# A nanobody at the active site of glutaredoxin

The starting design is a 117-residue nanobody modelled against glutaredoxin from Pseudomonadota, a small redox protein. Every structure and every reported effect here rests on computational prediction, not measurement.

Target sequence: MQNVVIYTTRFCPYCVRAKQLLDSKGVAYRERPVDNNPGLRAEMAAKAGRRSVPQIWIGDKYVGGCDDLMALERAGQLDKLLKAAESVEN

Starting design: QLQLVESGGGLVQAGGSMRLSCAASGFTGIMVMGWHRQAPGKQRELVAKIFDTETYYDDSVKGRFTISRDNTKNTVYLQMNSLKVEDTAVYYCAAEVARGYGLYEYWGQGTQVTVSS

The two are predicted to dock like this:
């Protein structure tokens, strides 16, 4: 299993865009909504150093937000990172 | 300068109604507006959100509260009907603002709503 986690809020279009990219890769990610979970939002902010959404981890690697995920894709590095996280499960 | 200013709070008897307003000034790129509340001794909780014409309500307020938005004034409203003592809280306006490819959350200072039996 790729341990891919994305933190989101309701109606967040950048969260939708990030999820769409991950979906296009066939990734099974875990969505963690923070709208009504102050503890979870505090956890996200402490780990990320930012309070904005989305925030994304692939395995143990902090990726960042939607723009950071898109940058990995443009650089041709996203598939490699997802494959490395997937190999822990395969 | 960026401001969210809530108004309309106060004291109301159970069963009554109250309307909250929140005016946003100085913002560009507001995507989502909403209301949260914090009762004494509790964590702040989401009450309602609006994005364009789509709305979300916490189950505890469905059918009693209505969120609406005037995009020409960047103002969000919360109509609260059939109020209960457990609705007593400080109500905070929130705006979720696009910055790059992320949404950042901004808060007002809050307005007290007290529902007496």
């Amino acid at each position: 299993m790729q341990n891919v986690v994305i933190y989101t809020t309701r109606f967040c279009p950048y969260c939708v865009r990030a999820k769409q990219l991950l979906d296009s890769k066939g990734v099974a990610y875990r969505e963690r909504p923070v709208d009504n979970n102050p503890g979870l939002r505090a956890e996200m902010a402490a780990k990320a150093g930012r309070r904005s959404v989305p925030q994304i981890w692939i395995g143990d690697k902090y990726v960042g937000g939607c723009d950071d995920l898109m940058a990995l894709e443009r650089a041709g590095q996203l598939d490699k990172l997802l494959k490395a996280a997937e190999s822990v499960e395969n | 300068q960026l401001q969210l200013v809530e108004s309309g709070g106060g004291l109301v008897q159970a069963g009554g109604s109250m309307r909250l307003s929140c005016a946003a000034s100085g913002f560009t790129g507001i995507m989502v507006m909403g209301w949260h509340r914090q009762a004494p001794g509790k964590q702040r909780e989401l009450v309602a959100k609006i994005f364009d014409t789509e709305t979300y309500y916490d189950d505890s307020v469905k059918g009693r509260f209505t969120i609406s938005r005037d995009n020409t004034k960047n103002t969000v409203y919360l109509q609260m009907n059939s109020l209960k003592v457990e609705d007593t809280a400080v109500y905070y306006c929130a705006a979720e603002v696009a910055r790059g490819y992320g949404l950042y959350e901004y808060w007002g200072q809050g307005t007290q709503v007290t529902v007496s039996s």

Residues are numbered sequentially along each chain, not by an antibody convention. The binder's CDR1 and CDR2 loops gather around target Phe11, with binder Lys49 forming a salt bridge to target Asp35. CDR3 lies against target Tyr14, and its Leu103 makes a backbone-to-backbone hydrogen bond with target Val53. Each trial makes replacements in the best binder so far, called the incumbent.

## The surfaces around target Phe11 and Tyr14

Trial 1 changes methionine 31 to valine and phenylalanine 51 to alanine, where the old residues rest on target Pro13 and Phe11, respectively. Swapped into the starting design, the pair boosts predicted binding and is carried forward. Both smaller residues keep those partners, suggesting that the extra bulk is unnecessary, though neither replacement can be credited alone.

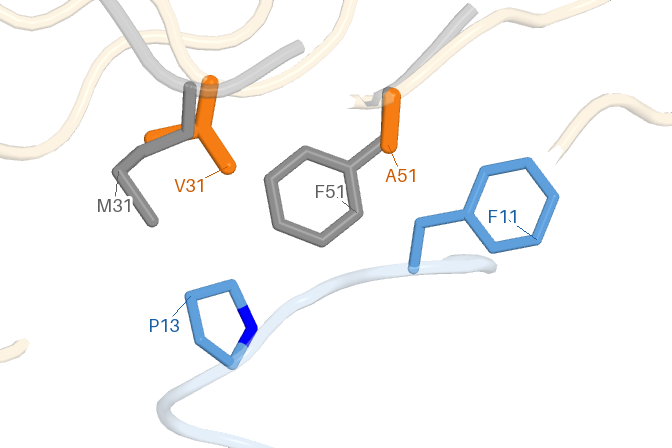
Methionine 31 to valine and phenylalanine 51 to alanine beside target Phe11 and Pro13, with old side chains gray, new ones orange and target residues blue. The close-ups each come from a single predicted structure, whose polar contacts are dashed; the text counts only contacts that most of the models share.

Trial 2 changes glutamate 54 to tyrosine and alanine 98 to phenylalanine, at contacts with target Phe11 and Tyr14. The variant is predicted to underperform the incumbent badly. It has no reliable placement on the target, so crowding by the new rings is only a conjecture.

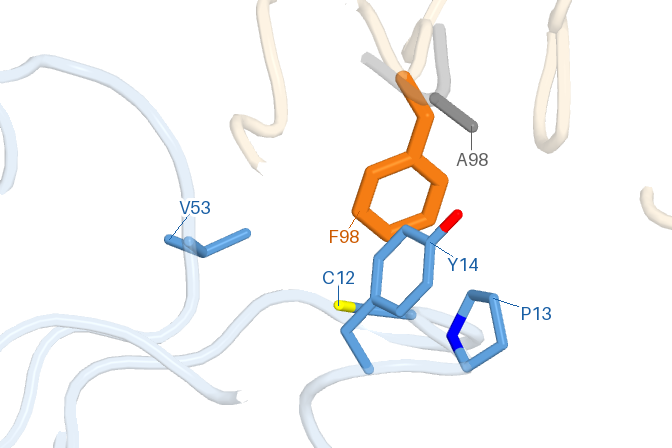
Alanine 98 to phenylalanine, superimposed on the earlier pose near target Pro13 and Tyr14.

Trial 3 changes tyrosine 101 to lysine, where the ring meets target Tyr14, Asp67 and Met70. The replacement is computed to enhance affinity and is kept. Lysine retains only the Asp67 contact. A flexible chain may fit here more easily than a ring, and its positive charge may suit the aspartate, although no salt bridge appears.

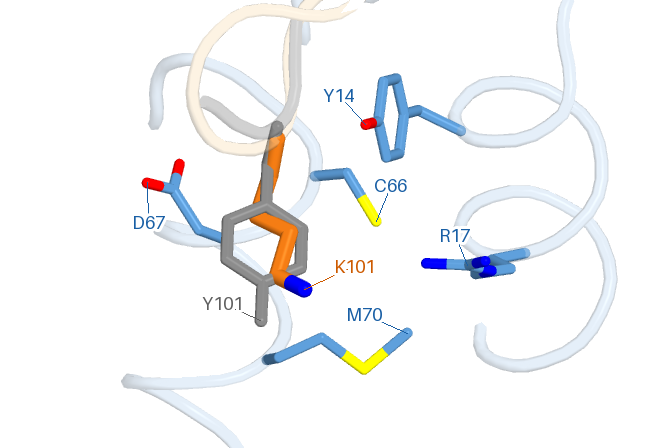
Tyrosine 101 to lysine beside target Tyr14, Asp67 and Met70.

Trial 4 changes glutamate 54 to tryptophan and tyrosine 56 to threonine. Both old residues touch target Phe11, and the tyrosine also touches target Arg10. Together, the replacements severely impair predicted binding. No dependable pose emerges to show which is responsible.

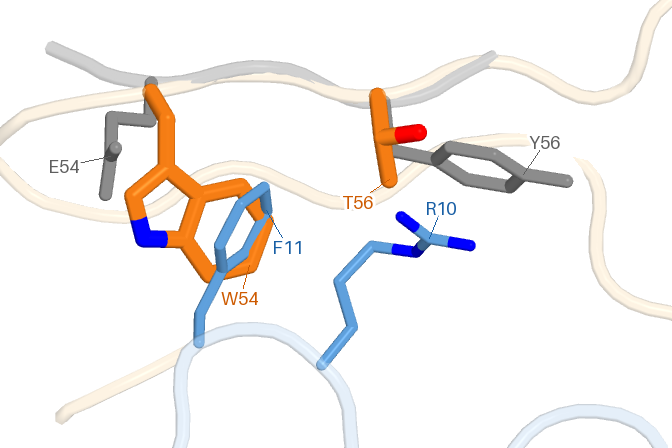
Glutamate 54 to tryptophan and tyrosine 56 to threonine, superimposed on the earlier pose near target Arg10 and Phe11.

Trial 5 changes glutamate 54 to methionine, against target Phe11, and glycine 102 to valine, where the binder grazes target Tyr14, Ser52 and Val53. In the prediction, the variant falls far behind the incumbent. Methionine still meets Phe11, and valine now presses against Ser52 and Val53. Despite that added contact, a branched side chain may strain the loop.

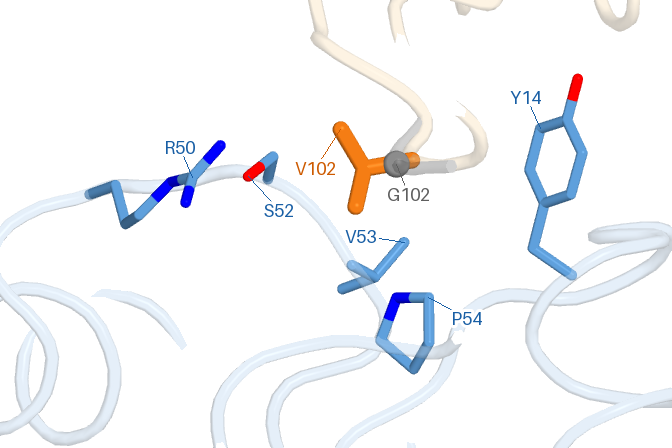
Glycine 102 to valine beside target Tyr14, Ser52 and Val53.

Trial 6 changes alanine 51 to lysine, tyrosine 56 to tryptophan, glutamate 96 to aspartate and glycine 100 to leucine. On the target, the alanine touches Phe11, the tyrosine touches Arg10 and Phe11, the glutamate hydrogen-bonds to Thr9, and the glycine brushes Tyr14. The set sharply reduces expected affinity. With four replacements and an uncertain pose, the cause cannot be assigned.

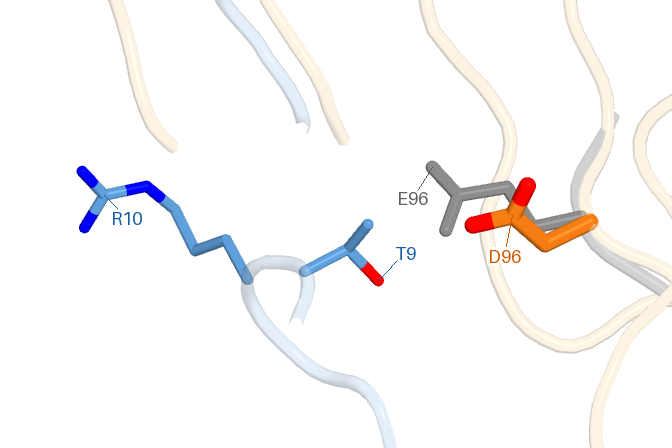
Glutamate 96 to aspartate, superimposed on the earlier pose near target Thr9 and Arg10.

## CDR3 and the neighboring loops

Trial 7 changes threonine 55 to valine, alanine 98 to glycine, lysine 101 to leucine and glycine 102 to serine. On the target, the alanine meets Tyr14 and the lysine Asp67, while the threonine skims Phe11 and the glycine skims Tyr14, Ser52 and Val53. Introduced into the incumbent, the set boosts modelled binding, and all four are carried forward.

Leucine now lies against target Tyr14, Cys66 and Asp67, while the other three new residues make only faint contact. Elsewhere, binder Glu105 gains a salt bridge to target Arg51. Nonpolar packing and the new charge pair plausibly help, but no replacement is isolated.

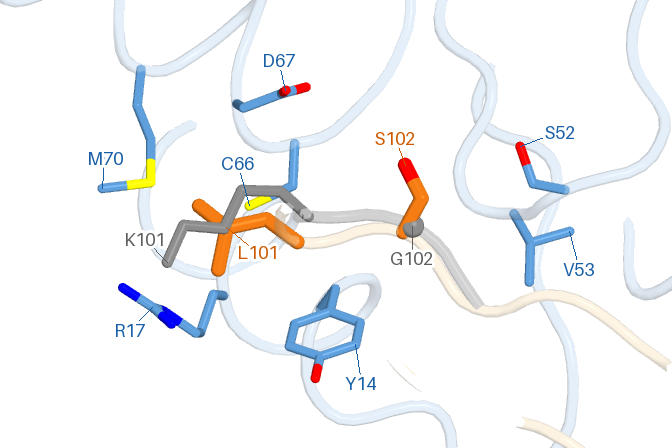
Lysine 101 to leucine and glycine 102 to serine beside target Tyr14, Ser52, Cys66 and Asp67.

Trial 8 changes leucine 101 to isoleucine, against target Tyr14, Cys66 and Asp67, and tyrosine 104 to glutamate, against target Ser52. The pair is predicted to underperform the incumbent by a wide margin. Isoleucine keeps the same partners, but glutamate scarcely reaches Ser52. Lost aromatic packing may be the cost, though isoleucine's different branching could contribute.

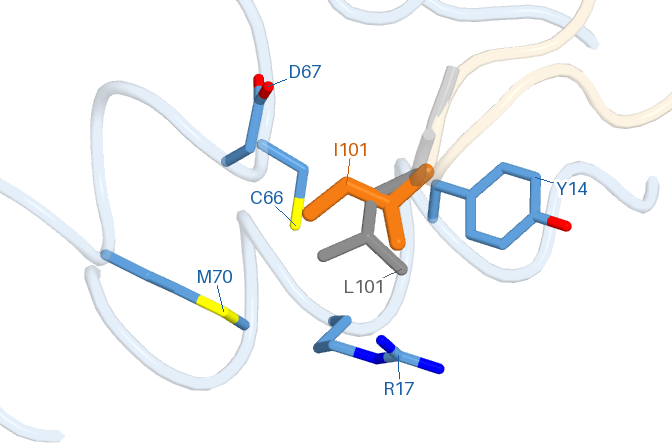
Leucine 101 to isoleucine beside target Tyr14, Cys66 and Asp67.

Trial 9 changes valine 32 to tyrosine and glycine 100 to arginine. The valine sits against target Phe11, and the glycine now grazes target Asp67. The combination greatly reduces computed affinity. Both replacements add considerable bulk, but no trustworthy pose shows where it goes.

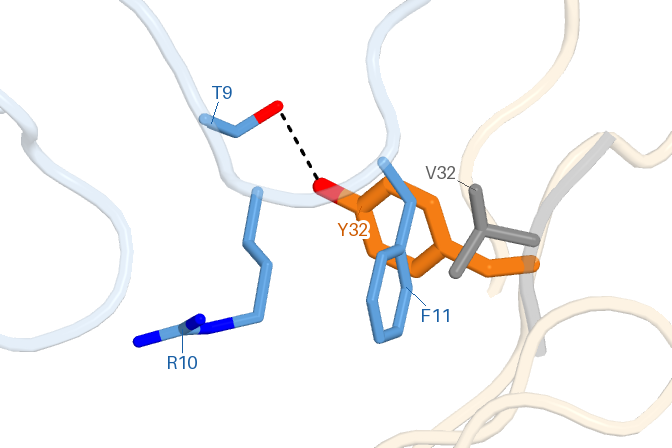
Valine 32 to tyrosine near target Thr9, Arg10 and Phe11.

Trial 10 changes tyrosine 56 to glutamate, against target Arg10 and Phe11, and leucine 103 to lysine. Besides making its backbone bond, the leucine nestles among target Cys12, Tyr14 and Val53. The two replacements strongly impair predicted binding. The new contacts are uncertain, but placing a charge in that largely nonpolar setting is probably costly.

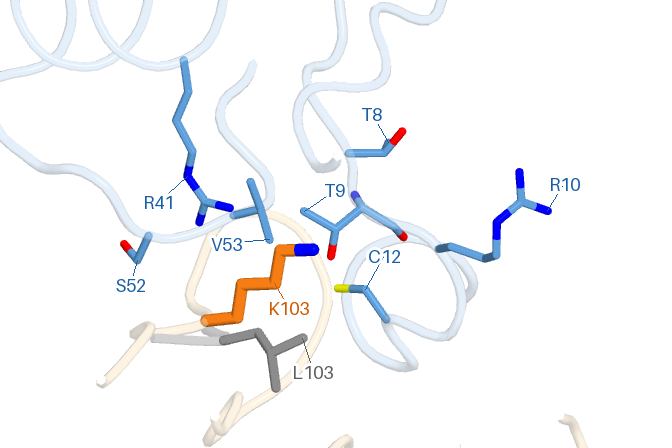
Leucine 103 to lysine, superimposed on the earlier pose near target Cys12 and Val53.

Trial 11 changes only valine 32 to isoleucine, at its contact with target Phe11. The variant is computed to trail the incumbent by a long way. Isoleucine still meets Phe11, so the contacts do not explain the loss. The site may be too snug for even one more carbon.

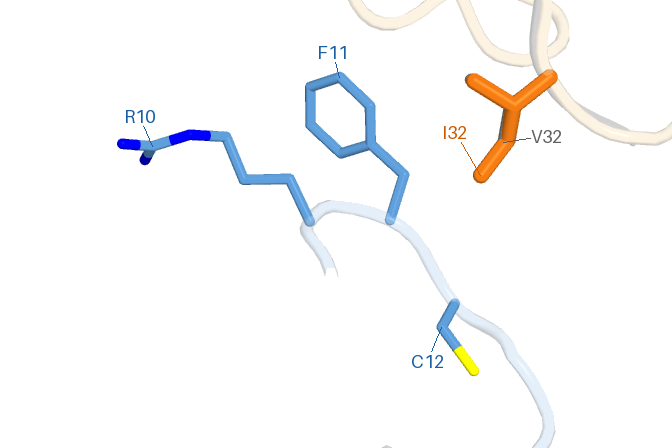
Valine 32 to isoleucine beside target Arg10, Phe11 and Cys12.

Trial 12 changes serine 102 to glycine and leucine 103 to isoleucine. The serine lightly touches target Tyr14, Ser52 and Val53, and the leucine fits against target Cys12, Tyr14 and Val53. Expected affinity drops steeply, and the binder finds no reliable pose. Since earlier incumbents carry glycine at 102, suspicion falls on isoleucine, which branches next to the hydrogen-bonded backbone.

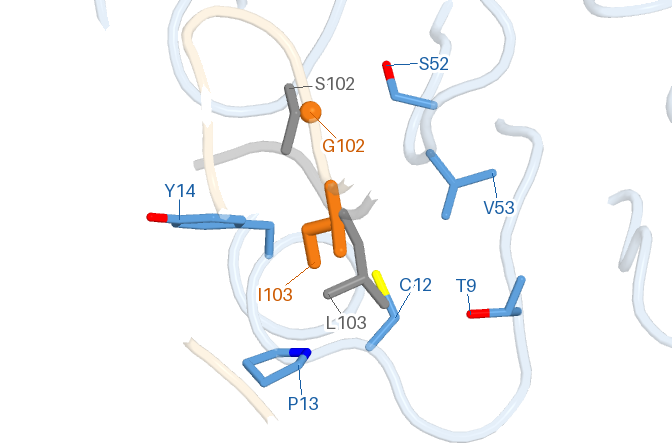
Serine 102 to glycine and leucine 103 to isoleucine near target Cys12, Tyr14 and Val53.

## The edge at target Arg10 and the CDR3 contacts

Trial 13 changes tyrosine 56 to glutamate alone, removing the ring from target Arg10 and Phe11. Placed in the incumbent, the replacement impairs predicted binding. Glutamate keeps both partners and forms a salt bridge with Arg10, but binder Glu96 loses its hydrogen bond to target Thr9. The charge pair apparently cannot make up for the ring and that bond. The loss is milder than in trial 10, implicating lysine 103 there.

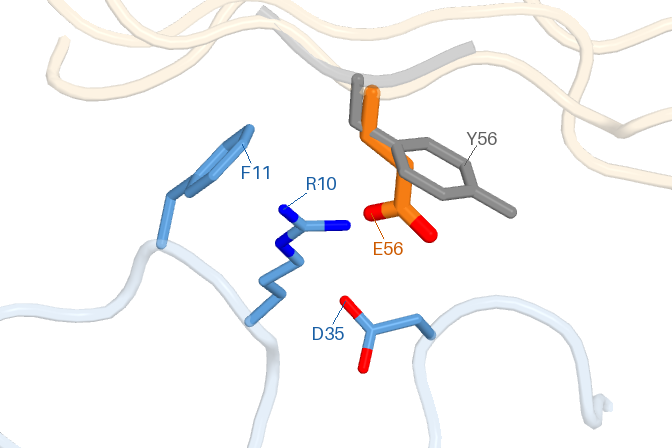
Tyrosine 56 to glutamate beside target Arg10, Phe11 and Asp35.

Trial 14 changes glutamate 54 to tyrosine, against target Phe11, and leucine 101 to tyrosine, against target Tyr14, Cys66 and Asp67. The prediction puts this variant far below the incumbent. Its pose is unresolved, though the result is consistent with trials 2 and 3, which favor designs without these tyrosines.

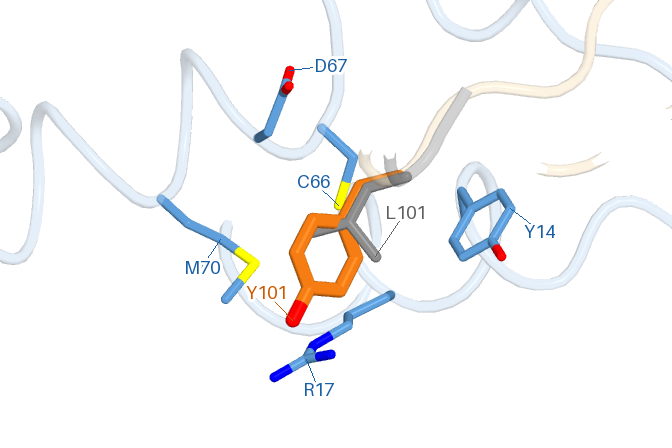
Leucine 101 to tyrosine near target Tyr14, Cys66 and Asp67.

Trial 15 changes tyrosine 56 to methionine, at the contact with target Arg10 and Phe11. The replacement reduces modelled affinity. Methionine touches both residues, yet the bond from binder Glu96 to target Thr9 again disappears. The flat ring may steady this target loop in a way that flexible chains cannot.

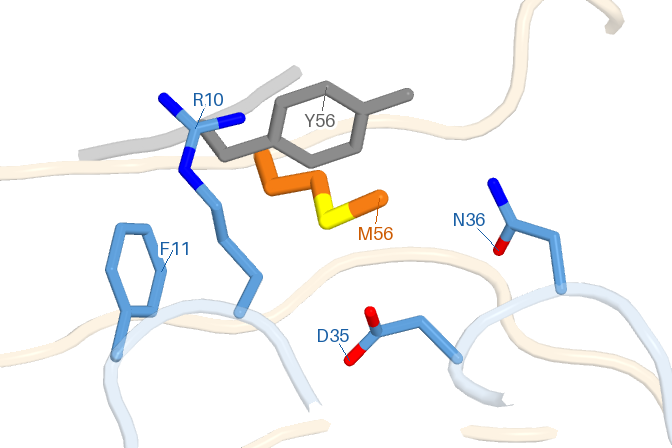
Tyrosine 56 to methionine beside target Arg10 and Phe11.

Trial 16 changes serine 102 to threonine, where the binder just reaches target Tyr14, Ser52 and Val53. Swapped into the incumbent, it weakens predicted binding. The contacts remain faint and offer no explanation. Together with valine in trial 5, it suggests that this position disfavors branching near the backbone.

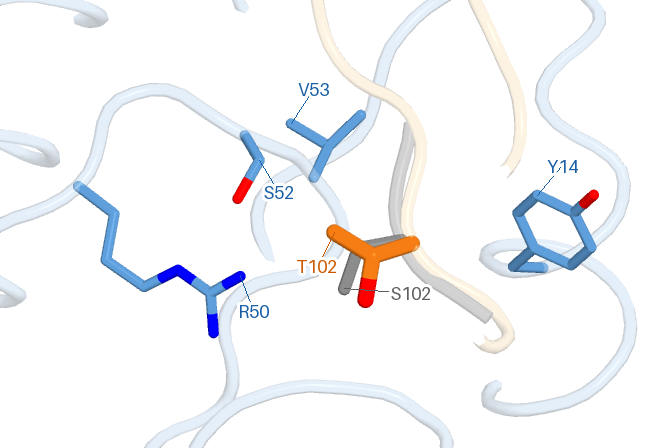
Serine 102 to threonine beside target Tyr14, Ser52 and Val53.

Trial 17 changes tyrosine 56 to glutamate, against target Arg10 and Phe11, and leucine 101 to arginine, against target Tyr14, Cys66 and Asp67. The pair is expected to underperform the incumbent greatly. Salt bridges form to Arg10 and Asp67, but the new arginine approaches target Arg17, and the hydrogen bond to target Thr9 is lost. Repulsion between the positive charges may explain why the loss exceeds that in trial 13.

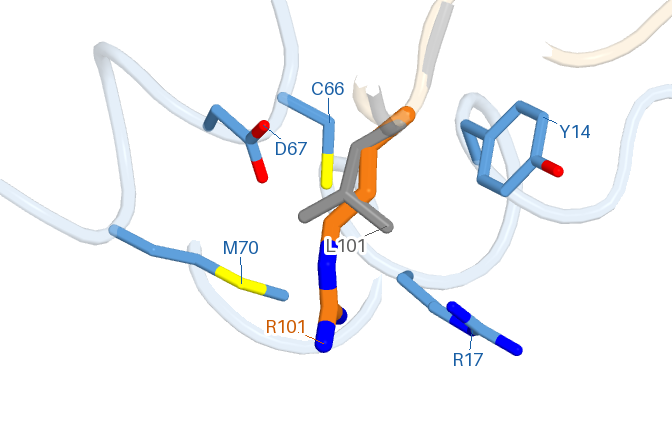
Leucine 101 to arginine beside target Tyr14, Arg17 and Asp67.

Trial 18 changes glutamate 54 to tyrosine, against target Phe11, and leucine 103 to methionine, against target Cys12, Tyr14 and Val53. The combination lowers computed affinity drastically. Those contacts and the backbone bond survive, and methionine also reaches target Pro13, so the contacts leave the loss unexplained.

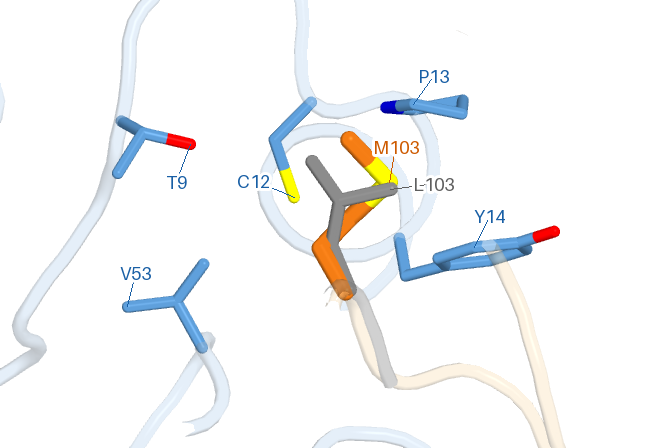
Leucine 103 to methionine beside target Cys12, Pro13, Tyr14 and Val53.

## The interface as a whole

The best design is that of trial 7, which includes the replacements from trial 1 and has leucine in place of the lysine from trial 3. It is predicted to bind far better than the start, with a confidently modelled interface.

Final design: QLQLVESGGGLVQAGGSMRLSCAASGFTGIVVMGWHRQAPGKQRELVAKIADTEVYYDDSVKGRFTISRDNTKNTVYLQMNSLKVEDTAVYYCAAEVGRGLSLYEYWGQGTQVTVSS

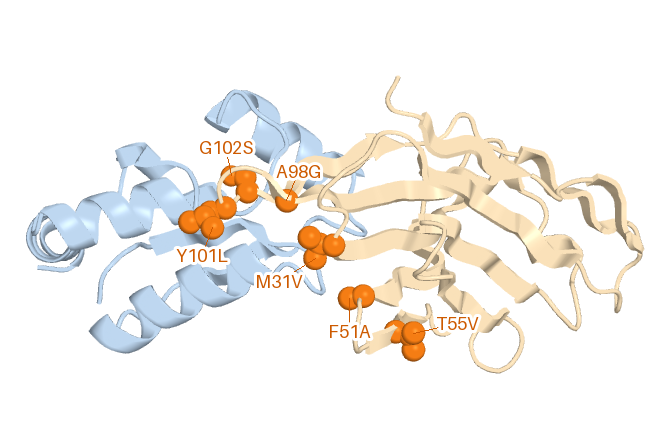
The final complex, with the target pale blue, the binder pale orange and side chains that differ from the start as orange spheres.

The predictions favor a close fit around target Phe11 and Pro13. In the binder, that means valine at 32, tyrosine at 56 and the compact pair Val31 and Ala51. Glu54 is best retained, although its replacements are only tested alongside others. In CDR3, the predictions favor leucines at 101 and 103 against target Tyr14 and its neighbors, a small unbranched residue between them, and probably tyrosine at 104.

Polar contacts complete the favored interface: binder Lys49 with target Asp35, the backbone of binder Leu46 with target Asn36, binder Glu96 with target Thr9, and binder Glu105 with target Arg41 and Arg51. The predictions discourage extra bulk at binder position 32, branching at 102, charge at 103, and trading well-fitted side chains at 56 or 101 for salt bridges.